# Nanobody substitutions at the interface with a DUF5655 protein

A tyrosine in an arginine-rich loop is the most distinctive residue of this site on a DUF5655 domain-containing protein from Xanthomonadales. Beside it lie strands bearing both hydrophobic and charged side chains. The binder was a nanobody, and all structures and binding effects described here came from computed models of the complex, not from measurement.

Target sequence: MRNRPTTLVDLYKALESIANSLGPIEFVSRQRYILLRSRRVFADVVVMSDALRLAIHLDRIVTHPLIIKTVAEGRQVTVVTKLRTREDLKAVQLLLREAYELSIA

Starting nanobody: EVKLVESGGGLVQPGGSLRLSCAASGSISSLYIVGWYRQTPGKQRDLVADILLVGRTNYGDSVKGRFTISRDNTKNTVYLQMNSLKPEDTAVYYCYGETSSGKGYWGQGTQVTVSS

Folding the sequences together gives this model.
Amino acid sequence: MRNRPTTLVDLYKALESIANSLGPIEFVSRQRYILLRSRRVFADVVVMSDALRLAIHLDRIVTHPLIIKTVAEGRQVTVVTKLRTREDLKAVQLLLREAYELSIA
Amino acid sequence: EVKLVESGGGLVQPGGSLRLSCAASGSISSLYIVGWYRQTPGKQRDLVADILLVGRTNYGDSVKGRFTISRDNTKNTVYLQMNSLKPEDTAVYYCYGETSSGKGYWGQGTQVTVSS
């Protein structure tokens, strides 16, 4: 019997798989976070103790239950989400694609 | 191109405070990451603190709770407030910046010495 629940590692691997499906990207690991970069960074990830914190760089205001913070800087509007499940990840998947498409435009 | 210039280093007694500044020649808002590293002779540069464009801060374990990083995009400056300084904080402190495309810039360093 498997006695270990789905880990944040598995959730991160699911995020990684989704990101790779968007197109050519680089995962840039730093001590405390991971950058998702095409021609420029379009998202970053922190693996916390109980969640993934995913920042997504957009050019518009977005309302979504998983957003915990929004930061506007010039024309860039970054939404910060906190993801605990694969369903949470699925719920923000289209935002991540949108950010990728903006980063290569 | 970005040029980073540190200031504010010096000699201070244990328990004292210093504030480091890092001025950028280009727009600091073009840097996705800005931060501070420190180095003692014969060792690698260690992360002290960094701040991401969205304002998330990260600290090395030995300075957490004592040091505070901030950025002021209108002044093109990054600050490191260092409180409760200890002799083991003695090092050359380097400002570091990295663009969203991955290009990195280092300052020339400023010496901080904590000695009784």
């Amino acid at each position: 019997m498997r006695n270990r629940p789905t880990t944040l590692v598995d959730l991160y691997k699911a995020l990684e798989s989704i990101a790779n499906s968007l197109g050519p990207i680089e995962f840039v690991s730093r001590q405390r976070y991971i950058l998702l970069r095409s021609r420029r960074v379009f998202a970053d990830v922190v693996v916390m103790s109980d969640a993934l914190r995913l920042a997504i760089h957009l050019d518009r205001i977005v309302t979504h239950p998983l957003i915990i913070k929004t930061v506007a800087e010039g024309r860039q509007v970054t939404v910060v989400t906190k993801l605990r499940t694969r369903e949470d990840l699925k719920a923000v998947q289209l935002l991540l694609r949108e950010a990728y498409e903006l980063s290569i435009a | 191109e970005v040029k980073l210039v540190e200031s504010g280093g010096g000699l201070v007694q244990p328990g004292g405070s210093l504030r480091l500044s890092c001025a950028a020649s280009g727009s600091i808002s073009s840097l996705y990451i800005v931060g501070w590293y420190r180095q003692t002779p014969g060792k690698q540069r260690d992360l002290v603190a960094d701040i991401l464009l969205v304002g998330r801060t990260n600290y090395g374990d030995s300075v957490k709770g004592r040091f505070t990083i901030s950025r002021d995009n209108t002044k093109n400056t990054v600050y490191l407030q260092m409180n409760s300084l200890k002799p083991e904080d003695t090092a050359v402190y380097y400002c570091y910046g990295e663009t969203s495309s991955g290009k990195g810039y280092w300052g020339q360093g400023t010496q901080v010495t904590v000695s009784s």

Numbering is sequential along each chain, not by an antibody scheme, and residues belong to the nanobody unless marked as the target's.

In the starting model, Ile33, Asp50, Leu52 and Asn58 gathered around the loop tyrosine, target Tyr33. CDR2 also reached the strands, while in CDR3 Glu98 formed salt bridges with target Arg30 and Arg37, and Ser100 shared a backbone hydrogen bond with target Val41. Each round modified the best design so far and was compared with it.

## Round 1: valine in place of Leu52, lysine in place of Ser100

The pair was predicted to be strongly deleterious, and no reliable binding mode emerged. Valine shortened a CDR2 side chain that had rested against target Tyr33, and lysine brought positive charge toward an arginine-rich surface. Either could have been responsible.

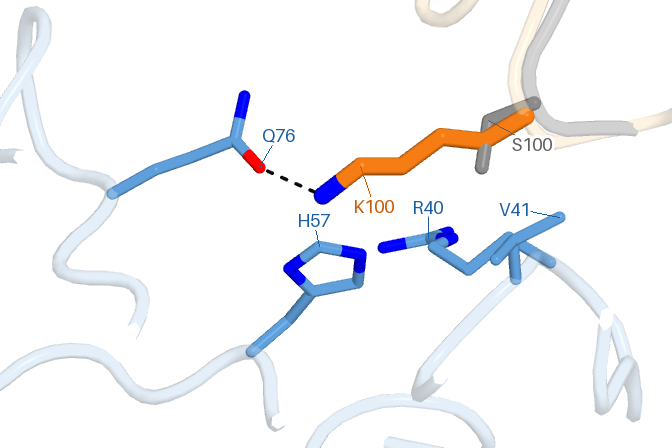
Lysine in place of Ser100 near target Arg40, Val41 and His57, with the old side chain gray, the new one orange and target residues blue. In every panel, a dashed line is a polar contact in that particular model; a bond that most other predictions lack is treated as absent in the text.

## Round 2: leucine in place of Tyr32, threonine in place of Val54, glutamine in place of Gly104

Predicted binding was stronger, and all three substitutions were carried forward. In CDR1, Leu32 kept contact with target Val41 but gave up the tyrosine's contact with target Leu35 and hydrogen bonds to target Asp44 and His57. Thr54 retained target Thr78, reached target Val80 and made a backbone hydrogen bond to target Lys69. Arg56 also met target Arg53, while Gln104 had no steady contact. A closer fit of CDR2 to the strands may explain the gain.

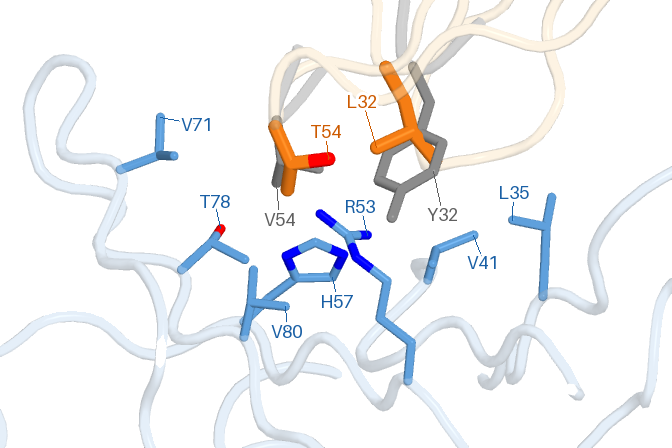
Threonine in place of Val54 and leucine in place of Tyr32, with target Leu35, Val41, Thr78 and Val80.

## Round 3: methionine in place of Ile33, asparagine in place of Asp50, threonine in place of Ser101

The predicted effect was strongly negative, leaving the complex without a dependable model. Ile33 and Asp50 had both touched target Tyr33, the aspartate through a hydrogen bond, whereas Ser101 had only grazed target Arg37 and Arg39. Disturbing two neighbors of the tyrosine was a plausible cause.

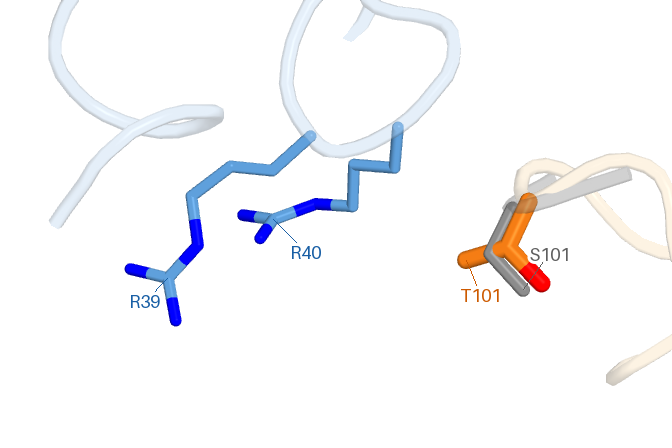
Threonine in place of Ser101, with target Arg39 and Arg40.

## Round 4: tyrosine in place of Ile33, asparagine in place of Gly55

The calculation heavily disfavored this variant and could not place it with confidence. An aromatic ring may have crowded target Tyr33, or the CDR2 turn near target Lys69 may have needed glycine's backbone freedom.

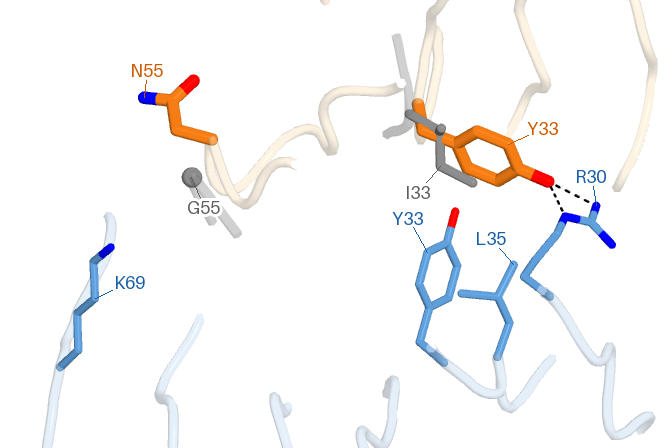
Tyrosine in place of Ile33 and asparagine in place of Gly55, with target Tyr33, Leu35 and Lys69.

## Round 5: tyrosine in place of Arg56, glutamate in place of Gly102

These substitutions were predicted to be neutral and were not kept. Tyr56 preserved contact with target Val46 and Arg53 without the like-charge pairing, and Glu102 formed salt bridges with target Arg30 and Arg37. However, Asn58 left target Tyr33 and Ser100 lost one hydrogen bond to target Val41, perhaps offsetting the improved electrostatics.

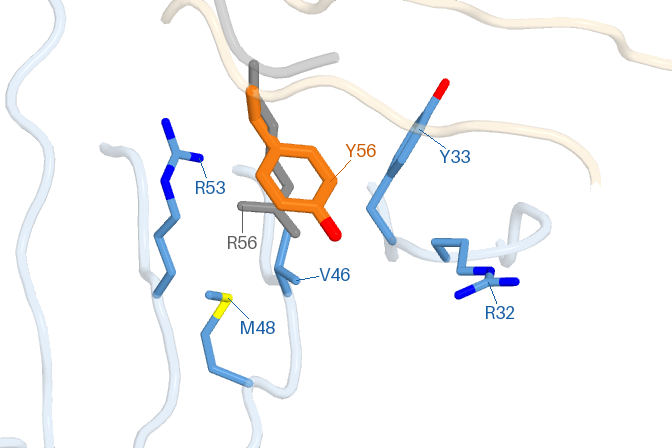
Tyrosine in place of Arg56, with target Tyr33, Val46 and Arg53.

## Round 6: isoleucine in place of Glu98, methionine in place of Gly102

Predicted binding was weaker. Met102 lay against target Leu35 and Arg37, and Ser101 gained a backbone hydrogen bond to the latter, but Ile98 could not sustain the salt bridge to target Arg30. Asp50 and Ser100 also lost contacts. Added nonpolar surface apparently did not compensate.

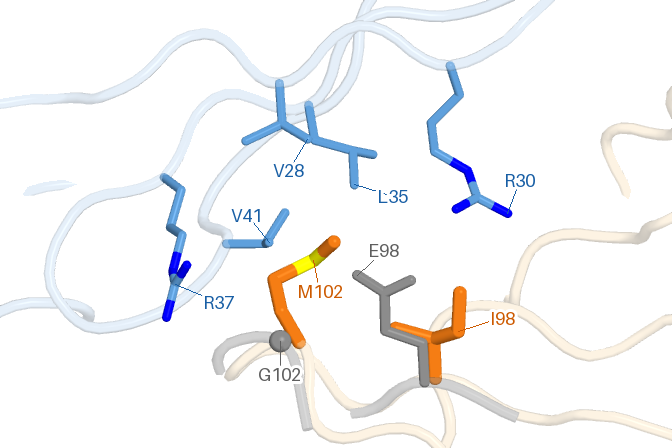
Methionine in place of Gly102 and isoleucine in place of Glu98, with target Arg30, Leu35 and Arg37.

## Round 7: arginine in place of Leu32, phenylalanine in place of Asn58, aspartate in place of Gly102

The predicted effect was sharply negative, and the docking became uncertain. Arginine put a charge where leucine had met hydrophobic target Val41, and phenylalanine added bulk where Asn58 had fitted against target Arg32 and Tyr33. Neither could be separated from the new CDR3 acid.

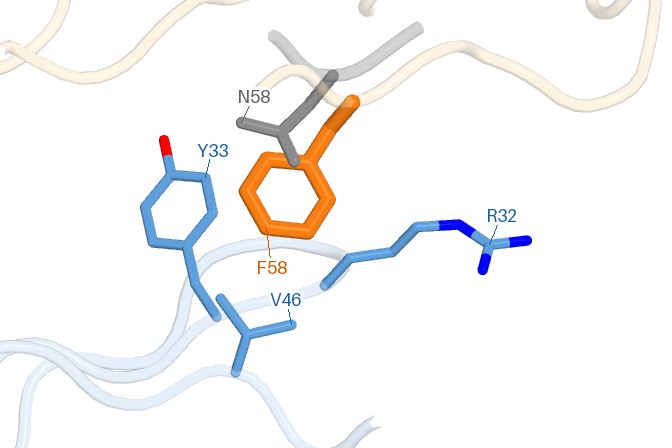
Phenylalanine in place of Asn58, with target Arg32, Tyr33 and Val46.

## Round 8: alanine in place of Val34, valine in place of Arg56

This pair was favored by the calculation and became the best design so far. Val56 kept the contact with target Val46 while removing a positive charge beside target Arg53. Leu32 gained target Leu35, although Leu47, Asn58 and Tyr59 each lost a contact with the tyrosine-bearing loop. A compact, uncharged side chain probably suited position 56, but Ala34, which made no steady contact, could have acted indirectly.

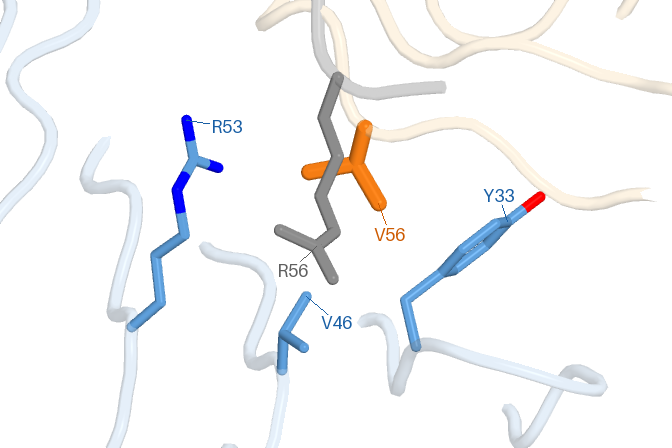
Valine in place of Arg56, with target Tyr33, Val46 and Arg53.

## Round 9: phenylalanine in place of Leu32, proline in place of Val56, asparagine in place of Ser100

The combination was predicted to be deleterious. The three new residues added contacts with target His57, Arg53 and Arg40, respectively, and Leu52 and Thr54 reached target Asp44. Yet Ile33 parted from target Tyr33, and Thr54 from target Lys69 and Val80, suggesting that the lost contacts mattered more.

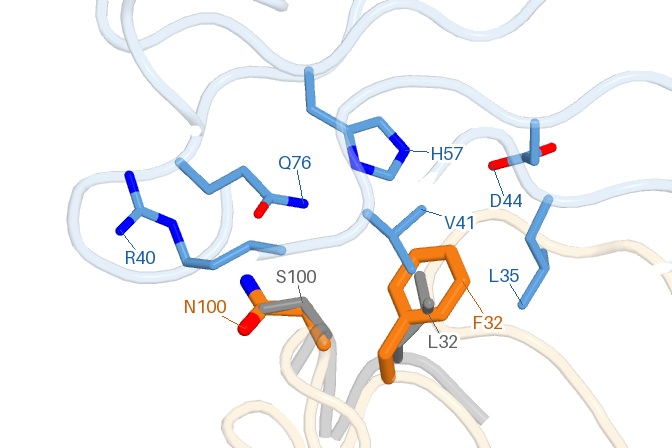
Phenylalanine in place of Leu32 and asparagine in place of Ser100, with target Leu35, Arg40, Val41 and His57.

## Round 10: glutamate in place of Thr57, tryptophan in place of Glu98, tyrosine in place of Gly102

Predicted binding was much weaker. Glu57 preserved a backbone hydrogen bond to target Arg32, and Tyr102 met target Arg37 and Val41. Trp98, however, found no steady partner to replace the salt bridge with target Arg30, and framework Asn73 separated from target Glu73. These polar losses probably contributed.

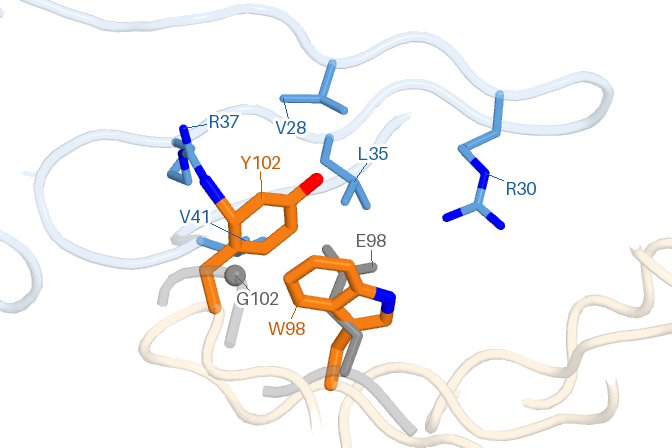
Tyrosine in place of Gly102 and tryptophan in place of Glu98, with target Arg30, Arg37 and Val41.

## Round 11: histidine in place of Asp50, tyrosine in place of Thr54

The calculation strongly disfavored both together. His50 turned a marginal contact with target Tyr33 into a hydrogen bond. Tyr54 kept target Lys69 and Thr78 and exchanged target Val80 for target His57 and Val71, while Leu32 lost target Leu35. With Ser29 and Asn58 also gaining contacts, the interface offered no clear explanation.

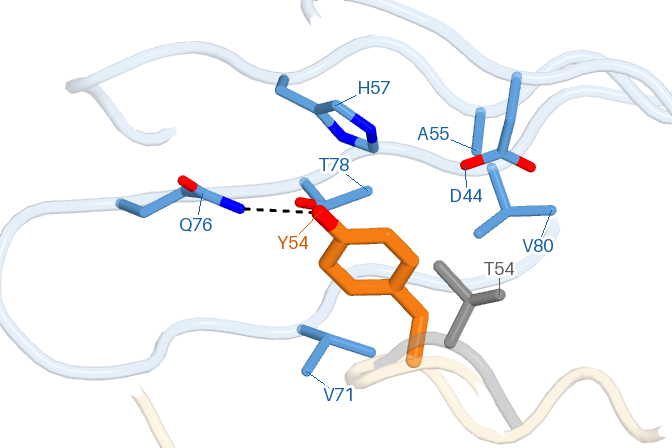
Tyrosine in place of Thr54, with target His57, Val71, Thr78 and Val80.

## Round 12: serine in place of Asn58, asparagine in place of Glu98

A large negative effect was predicted. The shorter Ser58 only skimmed the loop where asparagine had rested on target Arg32, and uncharged Asn98 lost target Arg30. Ile33 also left target Tyr33. One new backbone hydrogen bond, from Tyr59 to target Gln31, seemingly could not offset this loosening.

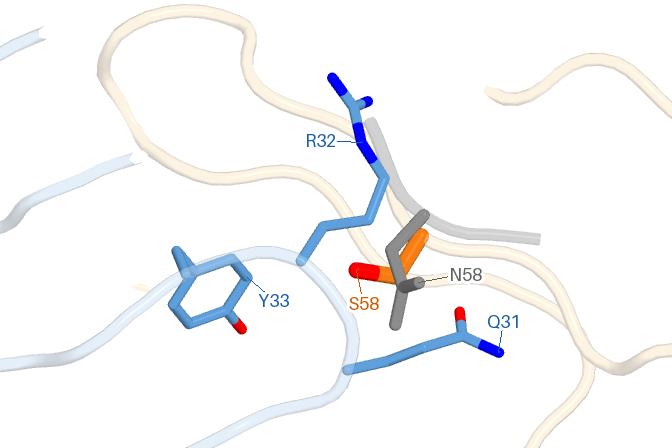
Serine in place of Asn58, with target Gln31, Arg32 and Tyr33.

## Round 13: arginine in place of Val56, glycine in place of Ser101

This variant was predicted to be highly deleterious. Arg56 still touched target Val46 but restored the like charge beside target Arg53. Position 101 remained at the fringe of target Arg39 and Arg40. Repulsion was the apparent liability, although glycine could also have loosened CDR3.

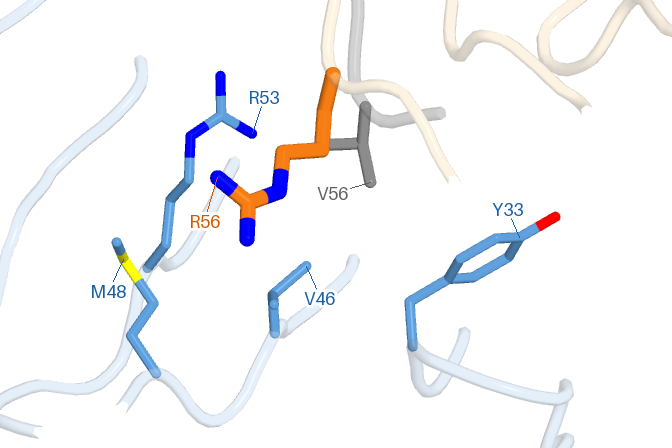
Arginine in place of Val56, with target Val46, Met48 and Arg53.

## Round 14: glycine in place of Leu32, valine in place of Thr54, glutamate in place of Asn58

Predicted binding weakened greatly, with no trustworthy arrangement of the chains. Glycine removed the side chain covering target Leu35 and Val41, a likely cost, but the two CDR2 substitutions also altered contacts with the strands and target Arg32.

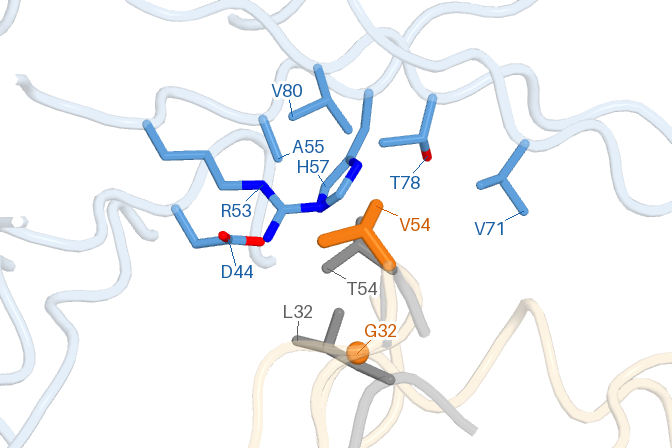
Valine in place of Thr54 and glycine in place of Leu32, with target His57, Thr78 and Val80.

## Round 15: tyrosine in place of Leu52, glutamate in place of Asn58

The pair was strongly disfavored by the calculation. Tyr52 stayed against target Tyr33, which Val56 and Glu58 now also touched. Glu58 hydrogen-bonded to the backbone of target Gln31 and Arg32, without forming a salt bridge. The contacts did not explain the decline.

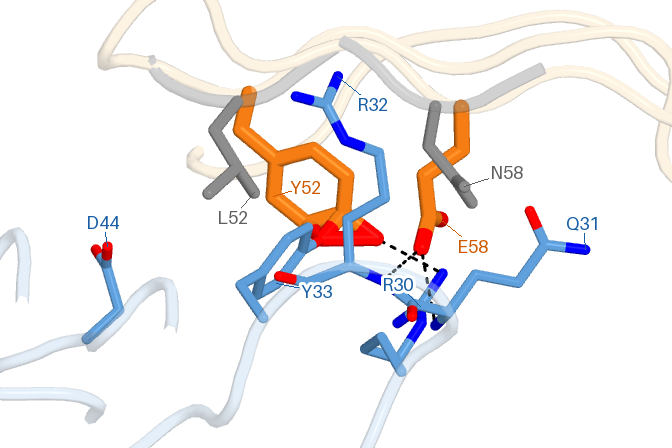
Glutamate in place of Asn58 and tyrosine in place of Leu52, with target Gln31, Arg32 and Tyr33.

## Round 16: tryptophan in place of Asp50, aspartate in place of Tyr59

The predicted effect was large and negative, and the nanobody's position was unresolved. The original residues had only brushed target Tyr33 and Gln31, respectively. Tryptophan may have been too bulky, or losing Tyr59 may have unsettled CDR2.

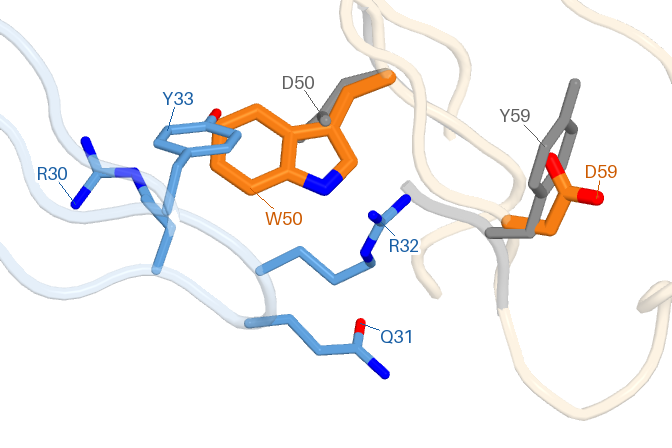
Tryptophan in place of Asp50 and aspartate in place of Tyr59, laid onto the earlier design's pose beside target Gln31 and Tyr33.

## Round 17: lysine in place of Thr54, tyrosine in place of Thr57

These substitutions were predicted to be severely deleterious, and the nanobody shifted. Lys54 abandoned threonine's partners for target Glu73 and Gln76, while Tyr57 lost the backbone hydrogen bond to target Arg32. Framework Arg45 and Leu47 engaged target Gln31, but Leu32, Val56 and Asn73 lost contacts. The longer side chains apparently did not fit the earlier orientation.

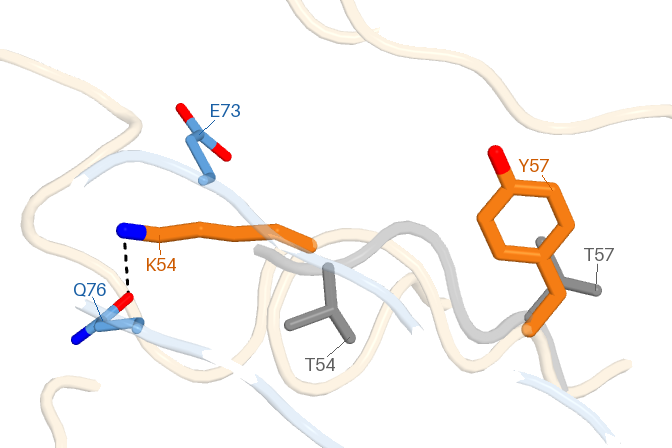
Lysine in place of Thr54 and tyrosine in place of Thr57, with the old binder laid onto the new pose near target Glu73 and Gln76.

## Round 18: arginine in place of Leu53, lysine in place of Val56, tryptophan in place of Tyr59

Predicted binding was weaker. Arg53 of the nanobody traded leucine's contacts with target Val71 and Glu73 for a hydrogen bond to target Gln76, and Asn73 lost its hydrogen bond. Lys56 retained target Val46. Although Trp59 and Asn58 gained loop contacts, two added positive charges may have suited this basic, partly hydrophobic surface poorly.

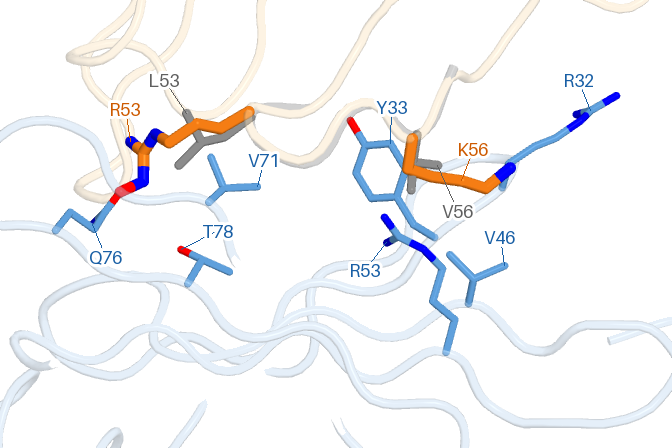
Arginine in place of Leu53 and lysine in place of Val56, with target Val46, Arg53, Val71 and Gln76.

## Round 19: tyrosine in place of Leu52, valine in place of Leu53

The calculation heavily disfavored this variant and yielded no convincing complex. Tyrosine enlarged a side chain adjoining target Tyr33, while valine shortened one that had reached target Val71 and Glu73. Either change in shape could have spoiled the fit.

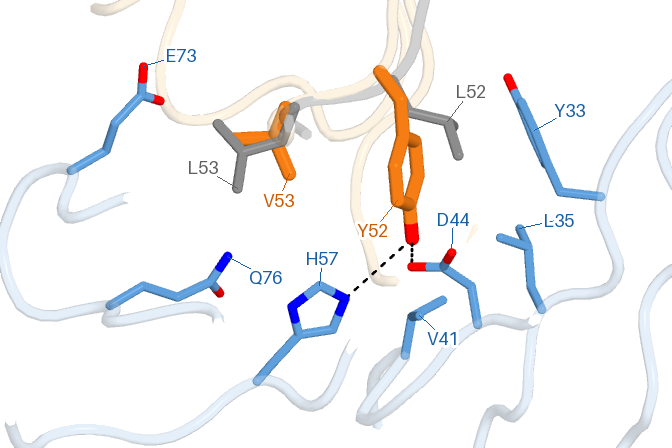
Tyrosine in place of Leu52 and valine in place of Leu53, with target Tyr33, Leu35 and Glu73.

## The resulting design and the target's preferences

The best design overall came from round 8 and carried Leu32, Ala34, Thr54, Val56 and Gln104. Its predicted binding was much stronger than that of the starting nanobody, although the modelled interface was only moderately confident.

Final nanobody: EVKLVESGGGLVQPGGSLRLSCAASGSISSLLIAGWYRQTPGKQRDLVADILLTGVTNYGDSVKGRFTISRDNTKNTVYLQMNSLKPEDTAVYYCYGETSSGKQYWGQGTQVTVSS

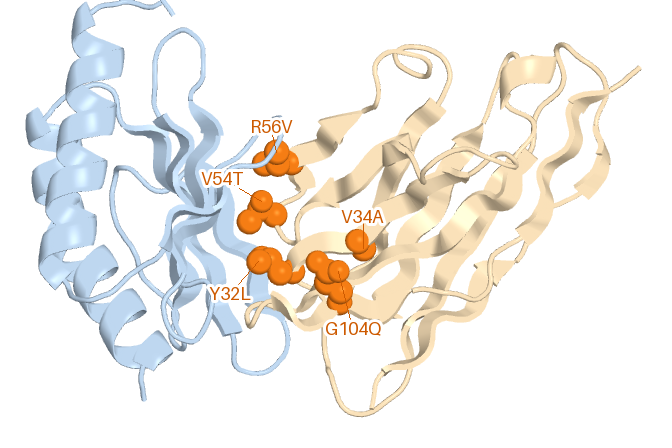
The whole final complex, with the target pale blue, the nanobody pale orange and side chains that differ from the start as orange spheres.

Because substitutions always came in groups, preferences at single positions remained inferences. The predictions favored medium-sized aliphatic side chains at the hydrophobic contacts: Leu32 against target Leu35 and Val41, Ile33 and Leu52 against target Tyr33, and Leu53 against target Val71. They favored compact, uncharged residues elsewhere in CDR2, with Thr54 on target Thr78 and Val80, Val56 on target Val46, and Asn58 beside target Arg32.

The preferred design also held an acid at position 98 for target Arg30, a hydrogen bond from Asn73 to target Glu73, and backbone hydrogen bonds from Thr54, Thr57 and Ser100 to target Lys69, Arg32 and Val41. The predictions argued against positive charge at position 56, loss of Glu98, and bulky aromatics around target Tyr33 or at position 54. Extra contacts alone were a poor guide to stronger predicted binding.